Nanobody substitutions against Corynebacterium Fic

The target is the cell filamentation protein Fic from Corynebacterium.

Target sequence, possibly a single domain: MSVEHLLLIAREFCRLYRVRIVSFAALAAAAGASTASVEGIPIYGTRQESAAALENVLRAVPALNAKNEEFAHFCAQVYLSVTEVM

Starting nanobody (VHH), numbered sequentially along the chain: QVQLVESGGALVQPGGSLRLSCAASGFTSGIIARRWYRQAPGKEREWVAGMQLILGLISYEDSVKGRFTISRDDARNTVYLQMNSLKPEDTAVYYCNVRTDTRYWGQGTQVTVSS

Backbone model:
Amino acid sequence: MSVEHLLLIAREFCRLYRVRIVSFAALAAAAGASTASVEGIPIYGTRQESAAALENVLRAVPALNAKNEEFAHFCAQVYLSVTEVM
Amino acid sequence: QVQLVESGGALVQPGGSLRLSCAASGFTSGIIARRWYRQAPGKEREWVAGMQLILGLISYEDSVKGRFTISRDDARNTVYLQMNSLKPEDTAVYYCNVRTDTRYWGQGTQVTVSS
Repeated sequence: MSVEHLLLIAREFCRLYRVRIVSFAALAAAAGASTASVEGIPIYGTRQESAAALENVLRAVPALNAKNEEFAHFCAQVYLSVTEVM
Repeated sequence: QVQLVESGGALVQPGGSLRLSCAASGFTSGIIARRWYRQAPGKEREWVAGMQLILGLISYEDSVKGRFTISRDDARNTVYLQMNSLKPEDTAVYYCNVRTDTRYWGQGTQVTVSS
């Protein structure tokens, strides 16, 4: 998940649930964690693991002024929705 | 309380066009994606087209690309599938799908392409 995509998700969540972004660094950290790799080999072997990494960082490092647990889950679900075709 | 209602399925000739509709109501959770699937007799259900609403992404299965177009009407909470240049192999029951934190399915609308 790119930082740009995560910012778009955060903006939409904030519009829907009337909250604000208070830490762009938290968003960048979560995006980085979800796409982590070593020498071009992804650290996470499944989409589910990457979604969990994204969710875990957003829960641990709040990006919003409120509703960070709901936001973390929302982001994971949006991530999974992009790669689902079945 | 949640409802998905597909409409617009019909019998059409090869080369014809058809527009399917999927009206959604009763959703309290944020809708993340709206998708179309189809199932031909004796085959597994397959994904056809999707609109990821949060990121504004639209995608299509390769065999329908260039012929089918997904679109939305926010005022009516409705998603459309415009199907052009229809072929006999497009014959199937078409299902709409709504993705929230879970998934919801409509009951389907029959599309038949034959002479």

All structures and binding effects here are computed, and confirming them would take experiments.

Step 1. Relative to the starting design, the first parent, L55V probably binds worse. Binder L55, in CDR2, rests against target H5 and L8. Valine is also hydrophobic but shorter, so it may not reach this helical surface, although the variant yields no reliable complex in which to check. The parent is unchanged.

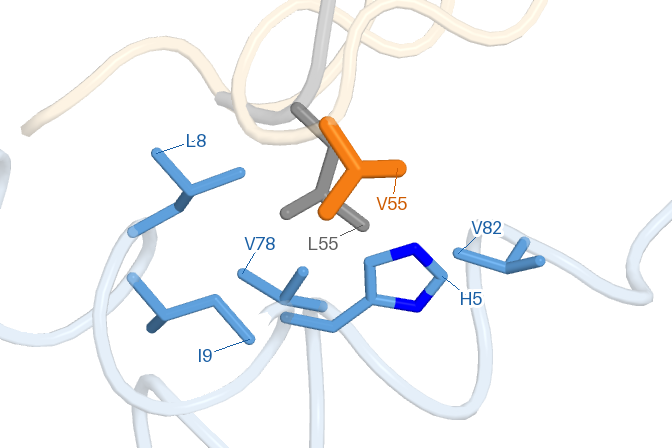
L55V near target H5, L8 and I9, with the old side chain gray, the new one orange and target residues blue. Dashes in these pictures mark polar contacts in a single prediction; some don't hold up in repeat predictions, and the text doesn't count them.

Step 2. With I54V and R99K in place, the binder is predicted to hold the target more loosely. In the parent, CDR2 residue I54 contacts target I9, E12, F74 and V78, while CDR3 residue R99 hydrogen-bonds to target Q77 and forms a salt bridge with E84. The variant's placement is uncertain. Valine fills less space and lysine offers fewer hydrogen-bonding options, so either could be responsible. Neither is kept.

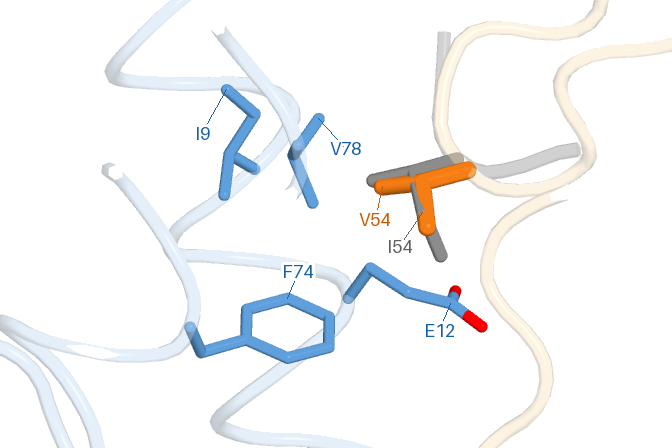
I54V beside target I9, E12, F74 and V78.

Step 3. In terms of predicted binding, Q52R with L55D is a large setback from the parent. Binder Q52, in CDR2, hydrogen-bonds to target S81 and lies against V82, while binder L55 meets target H5 and L8. No dependable complex emerges. Both substitutions bring charge to partly nonpolar surfaces, where shedding water may be costly, but their effects cannot be separated. Both are dropped.

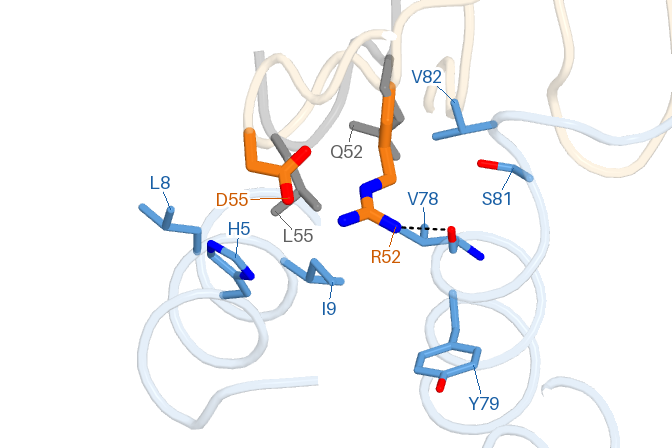
Q52R and L55D with target residues including H5, L8, S81 and V82.

Step 4. For G30T with I32L, the computed consequence for complex formation is a large gain. In CDR1, G30 only grazes target Y17, whereas T30 hydrogen-bonds to it and also packs against target F74. Binder L32 keeps the target partners of isoleucine: F74, Q77 and V78. Threonine's hydroxyl and methyl groups plausibly suit this aromatic patch, and leucine's branching may fit better, but neither substitution is tested alone. This variant becomes the parent.

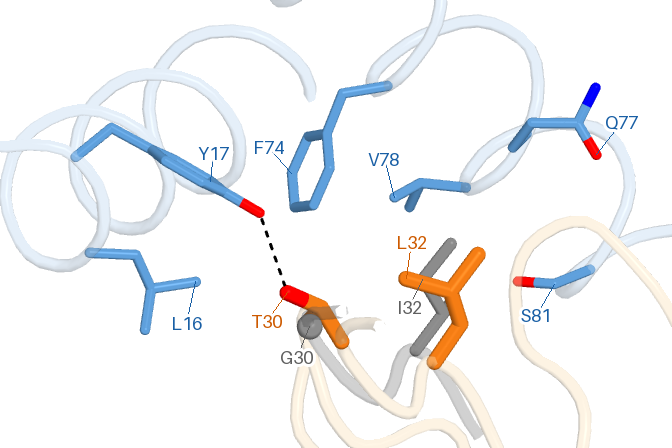
G30T and I32L among target L16, Y17, F74, Q77, V78 and S81.

Step 5. The binding prediction for R99N is a loss. Binder R99 links target Q77 and E84 through a hydrogen bond and a salt bridge, while N99 only brushes target S81 and E84. The short, neutral amide apparently lacks the reach and charge to replace arginine. The parent stands.

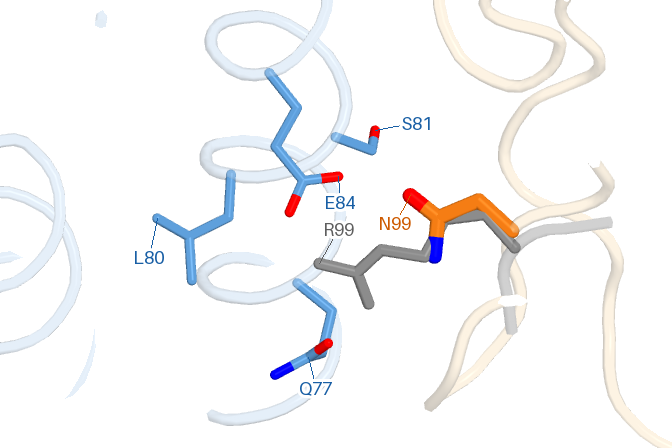
R99N beside target Q77, L80, S81 and E84.

Step 6. Should L32P and D101T be made, recognition of the target is expected to deteriorate sharply. The parent's L32 sits against target F74, Q77 and V78, and its CDR3 residue D101 lightly touches target H73 and Q77. The variant cannot be placed with confidence. Proline could reduce packing and distort CDR1, though removing the aspartate may also matter. Neither substitution carries forward.

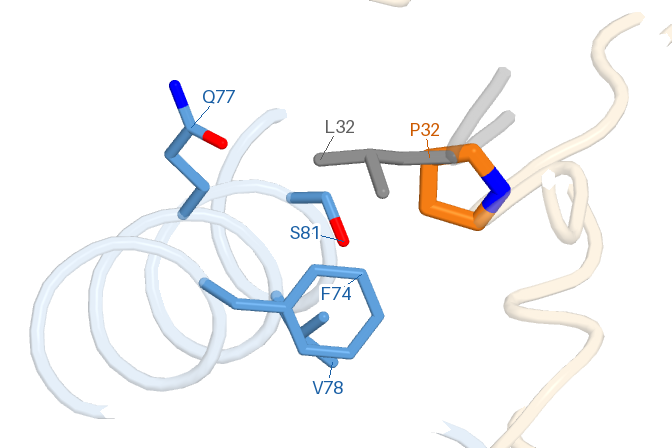
L32P near target F74, Q77, V78 and S81.

Step 7. Relative to the parent, I54N with D101T probably binds far worse. Binder I54 occupies a largely hydrophobic site formed by target I9, E12, F74 and V78, whereas binder D101 makes only marginal contact. A polar amide seems ill suited to the isoleucine's site, but with paired substitutions and no trustworthy structure, the cause stays open. The parent is retained.

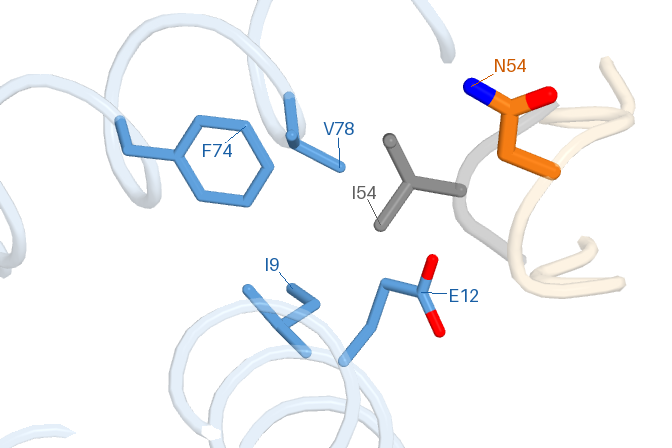
I54N with target I9, E12, F74 and V78.

Step 8. Once R99Y is introduced, the modelled binder holds the target much more loosely. Y99 keeps a hydrogen bond to target Q77 and leans on S81, but cannot form the salt bridge to E84. Elsewhere, binder R35 loses its own salt bridge to target E84, and binder T30 its hydrogen bond to target Y17. A new contact between binder R103 and target M86 apparently does not compensate, suggesting that the neutral ring unsettles a wider polar network. R99 stays.

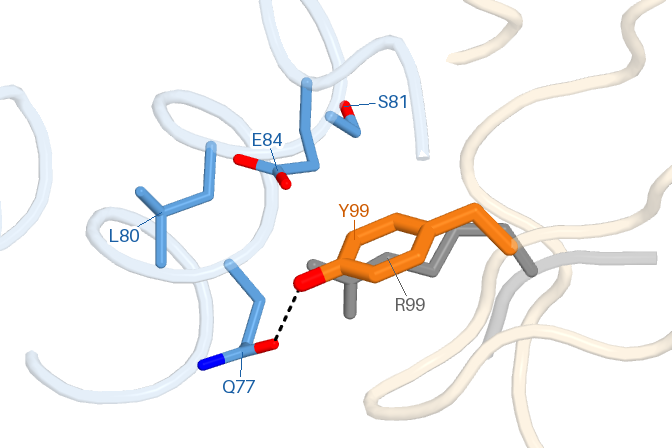
R99Y near target Q77, L80, S81 and E84.

Step 9. In terms of computed binding, I54Y with R103Y falls far behind the parent. Binder I54 normally nestles among target I9, E12, F74 and V78, and R103, in CDR3, pairs with target E84. The new contacts are uncertain. Tyrosine may be too bulky at position 54 and removes a charge at 103, but the loss cannot be assigned to either. Both are discarded.

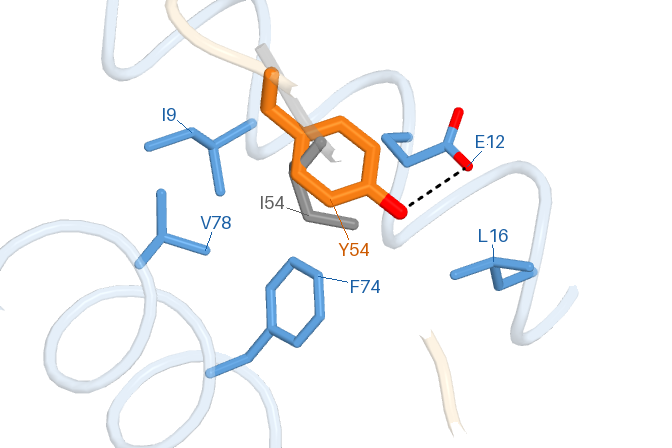
I54Y among target I9, E12, L16, F74 and V78.

Step 10. R34M with T102G makes essentially no predicted difference to complex formation. Neither binder position, 34 in CDR1 or 102 in CDR3, touches the target consistently before or after substitution, which probably explains the tolerance. The parent stays as it is.

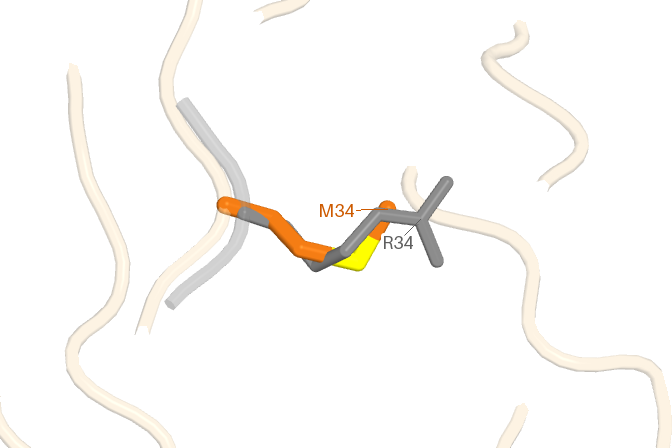
R34M, with no target residue close enough to be drawn.

Step 11. The computed binding call for I54M is a large loss. M54 still contacts target E12, F74 and V78 but no longer meets I9, and binder R35 stops packing against target E84. Hydrophobicity alone therefore seems insufficient: the site may need isoleucine's particular size and branched shape, which flexible methionine does not reproduce. I54 is retained.

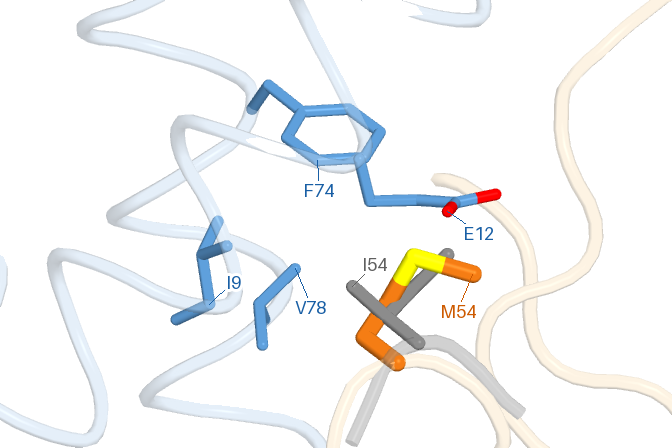
I54M beside target I9, E12, F74 and V78.

Step 12. If I54N and L55W are made, target recognition is predicted to deteriorate greatly. In the current parent, L55 lies against target L8, I9 and V78, sharing the last two with binder I54. The variant has no well-defined binding mode. An amide at 54, a bulky indole at 55, or both could disrupt this continuous hydrophobic contact. Neither is adopted.

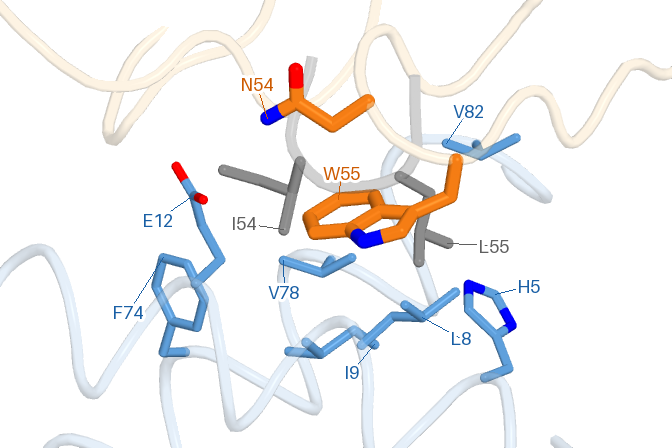
I54N and L55W with target residues including L8, I9, F74 and V78.

Step 13. Compared with the parent, L32G with L57S probably binds much worse. Binder L32 covers target F74, Q77 and V78, and CDR2 residue L57 touches target V82. Glycine removes one side chain, and serine makes the other small and polar. Lost nonpolar packing is a reasonable explanation, although no reliable complex shows which position matters more. The parent stands.

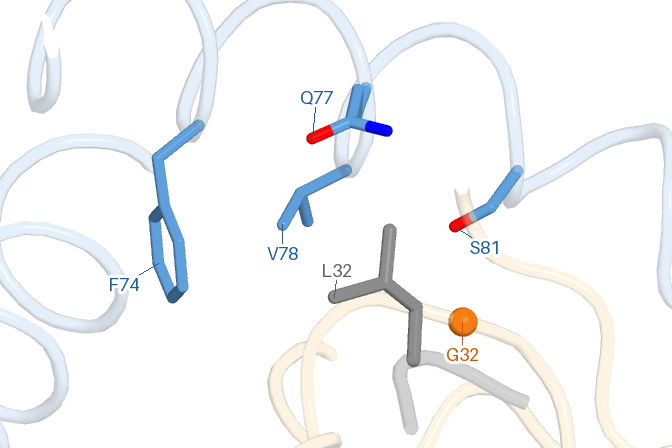
L32G beside target F74, Q77, V78 and S81.

Step 14. With L32Q in place, the binder is expected to bind far more loosely. Leucine's contacts with target F74, Q77 and V78 give way to an uncertain arrangement. Glutamine is comparable in size, so the likely difficulty is its polar amide facing phenylalanine and valine side chains that cannot satisfy it. L32 stays.

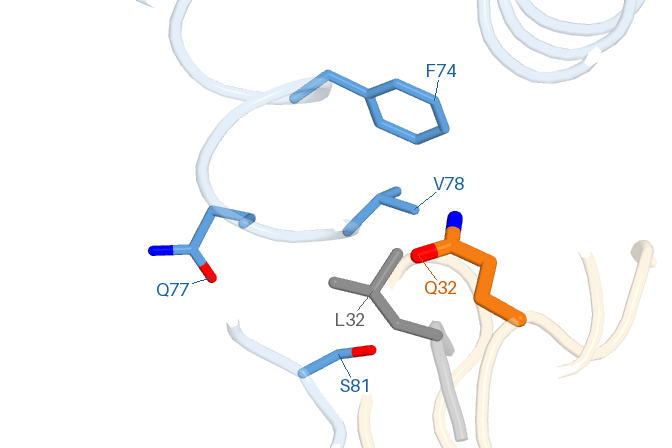
L32Q with target F74, Q77, V78 and S81.

Step 15. For modelled binding, Q52K with L55Q is a long way backward from the parent. Binder Q52 engages target S81 and V82, while binder L55 rests on target L8, I9 and V78. The replacements cannot be located reliably. Lysine adds charge at a neutral site and glutamine adds polarity at a hydrophobic one, and either might account for the result. Both are dropped.

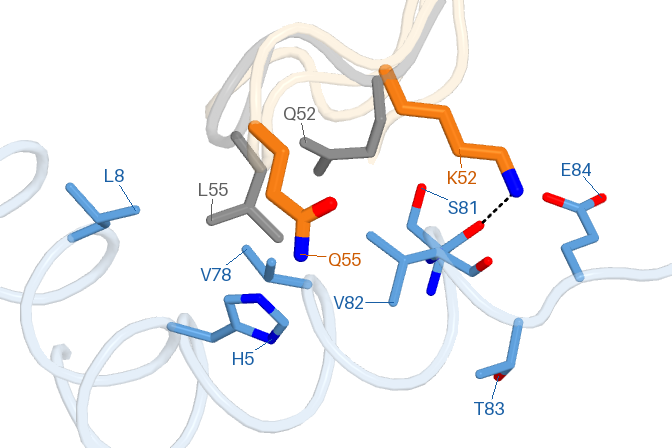
Q52K and L55Q near target residues including H5, L8, V78, S81 and V82.

Step 16. The predicted consequence of L32N for complex formation is a large loss. Where leucine meets target F74, Q77 and V78, asparagine holds no lasting contact, and the binder shifts. Binder T30 and R35 lose their hydrogen bonds to target Y17 and the S81 backbone, respectively, and binder Q52 leaves target V82. Framework W47 gains a hydrogen bond to the target's V85 backbone and contact with M86, while binder R99 gains packing against target E84. The rearrangement suggests that a hydrophobic residue at 32 helps position the whole interface. The parent is kept.

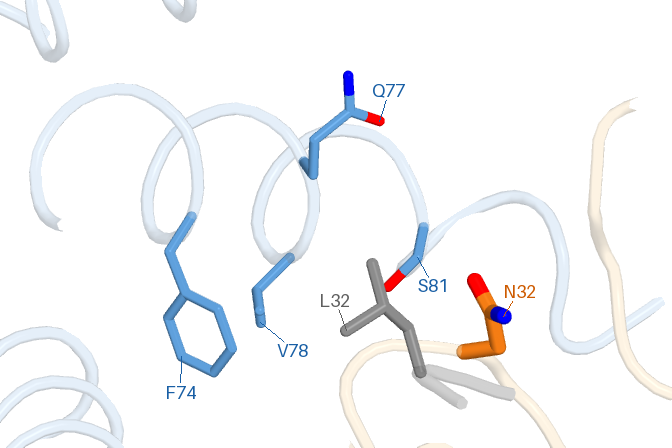
L32N near target F74, Q77, V78 and S81.

Step 17. The binding prediction for R103N is a gain. Binder R103 forms a salt bridge with target E84, which N103 only skims, and binder L57 also loses its contact with target V82. These contacts do not explain the improvement. Possibly R103 is dispensable because binder R35 and R99 already pair with the same glutamate. R103N joins G30T and I32L in the new parent.

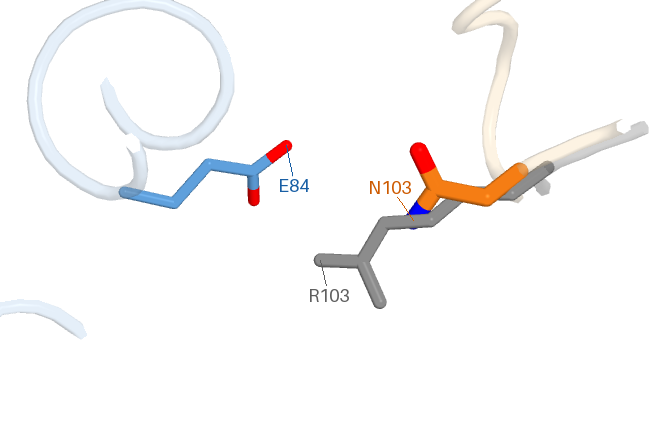
R103N beside target E84.

Step 18. Should L32R be made, modelled recognition of the target deteriorates severely. The parent's leucine fits against target F74, Q77 and V78, whereas the arginine variant finds no convincing placement. A long, charged side chain is probably hard to bury on this mostly nonpolar patch. L32 is retained.

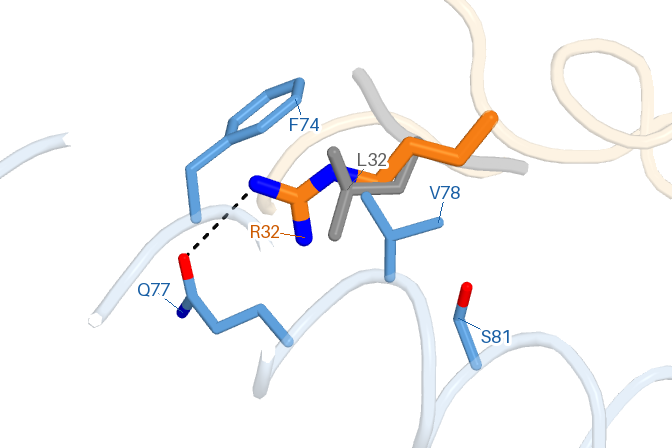
L32R with target F74, Q77, V78 and S81.

Step 19. Relative to the parent, L55R probably binds far worse. Binder L55 spans target H5, L8, I9 and V78, while R55 keeps only L8. Binder Q52 also loses its hydrogen bond to target S81, and binder I54 its contact with target F74. The charged group may avoid the hydrophobic surface and disturb its CDR2 neighbors in doing so. The parent is unchanged.

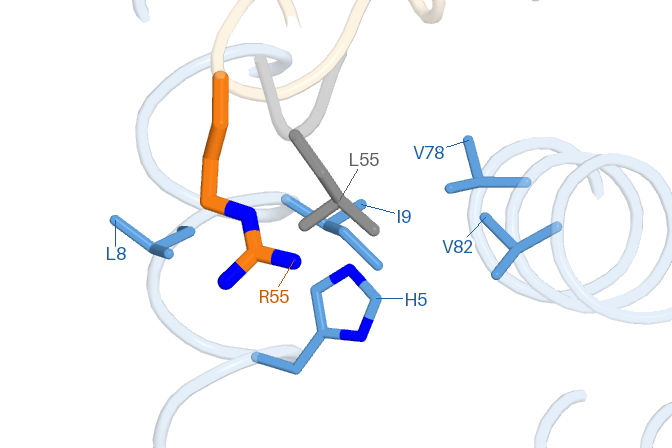
L55R among target H5, L8, I9, V78 and V82.

The best design overall carries G30T, I32L and R103N. It is predicted to bind far better than the starting nanobody, and its interface is modelled with confidence.

Final sequence: QVQLVESGGALVQPGGSLRLSCAASGFTSTILARRWYRQAPGKEREWVAGMQLILGLISYEDSVKGRFTISRDDARNTVYLQMNSLKPEDTAVYYCNVRTDTNYWGQGTQVTVSS

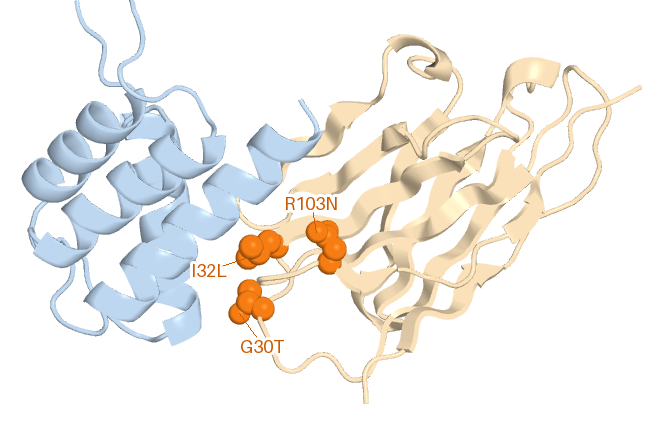
The whole final complex, with the target pale blue, the binder pale orange and the side chains from G30T, I32L and R103N as orange spheres.

The predictions favor a binder that covers this target's helical, hydrophobic surface with closely fitting aliphatic side chains. Binder L32 lies on target F74, Q77 and V78, binder I54 on target I9, E12, F74 and V78, and binder L55 on target H5, L8, I9 and V78. Shape appears to count, since even methionine at 54 or valine at 55 weakens predicted binding. Threonine at 30, which hydrogen-bonds to target Y17, is favored together with leucine at 32, though their separate contributions are unknown.

Around that core, the favored design places polar partners: binder Q52 and R35 for target S81, binder R99 for target Q77, and both arginines for target E84. Binder D101 also hydrogen-bonds to target H73, and binder W47 rests on target V85. Of these, only R99 is tested alone, and it outperforms both asparagine and tyrosine. At 103, asparagine is preferred to arginine, so not every salt bridge needs preserving. The predictions argue against polar or charged residues at 32, arginine at 55 and giving up R99, and every variant that replaces I54 or L55 fares worse.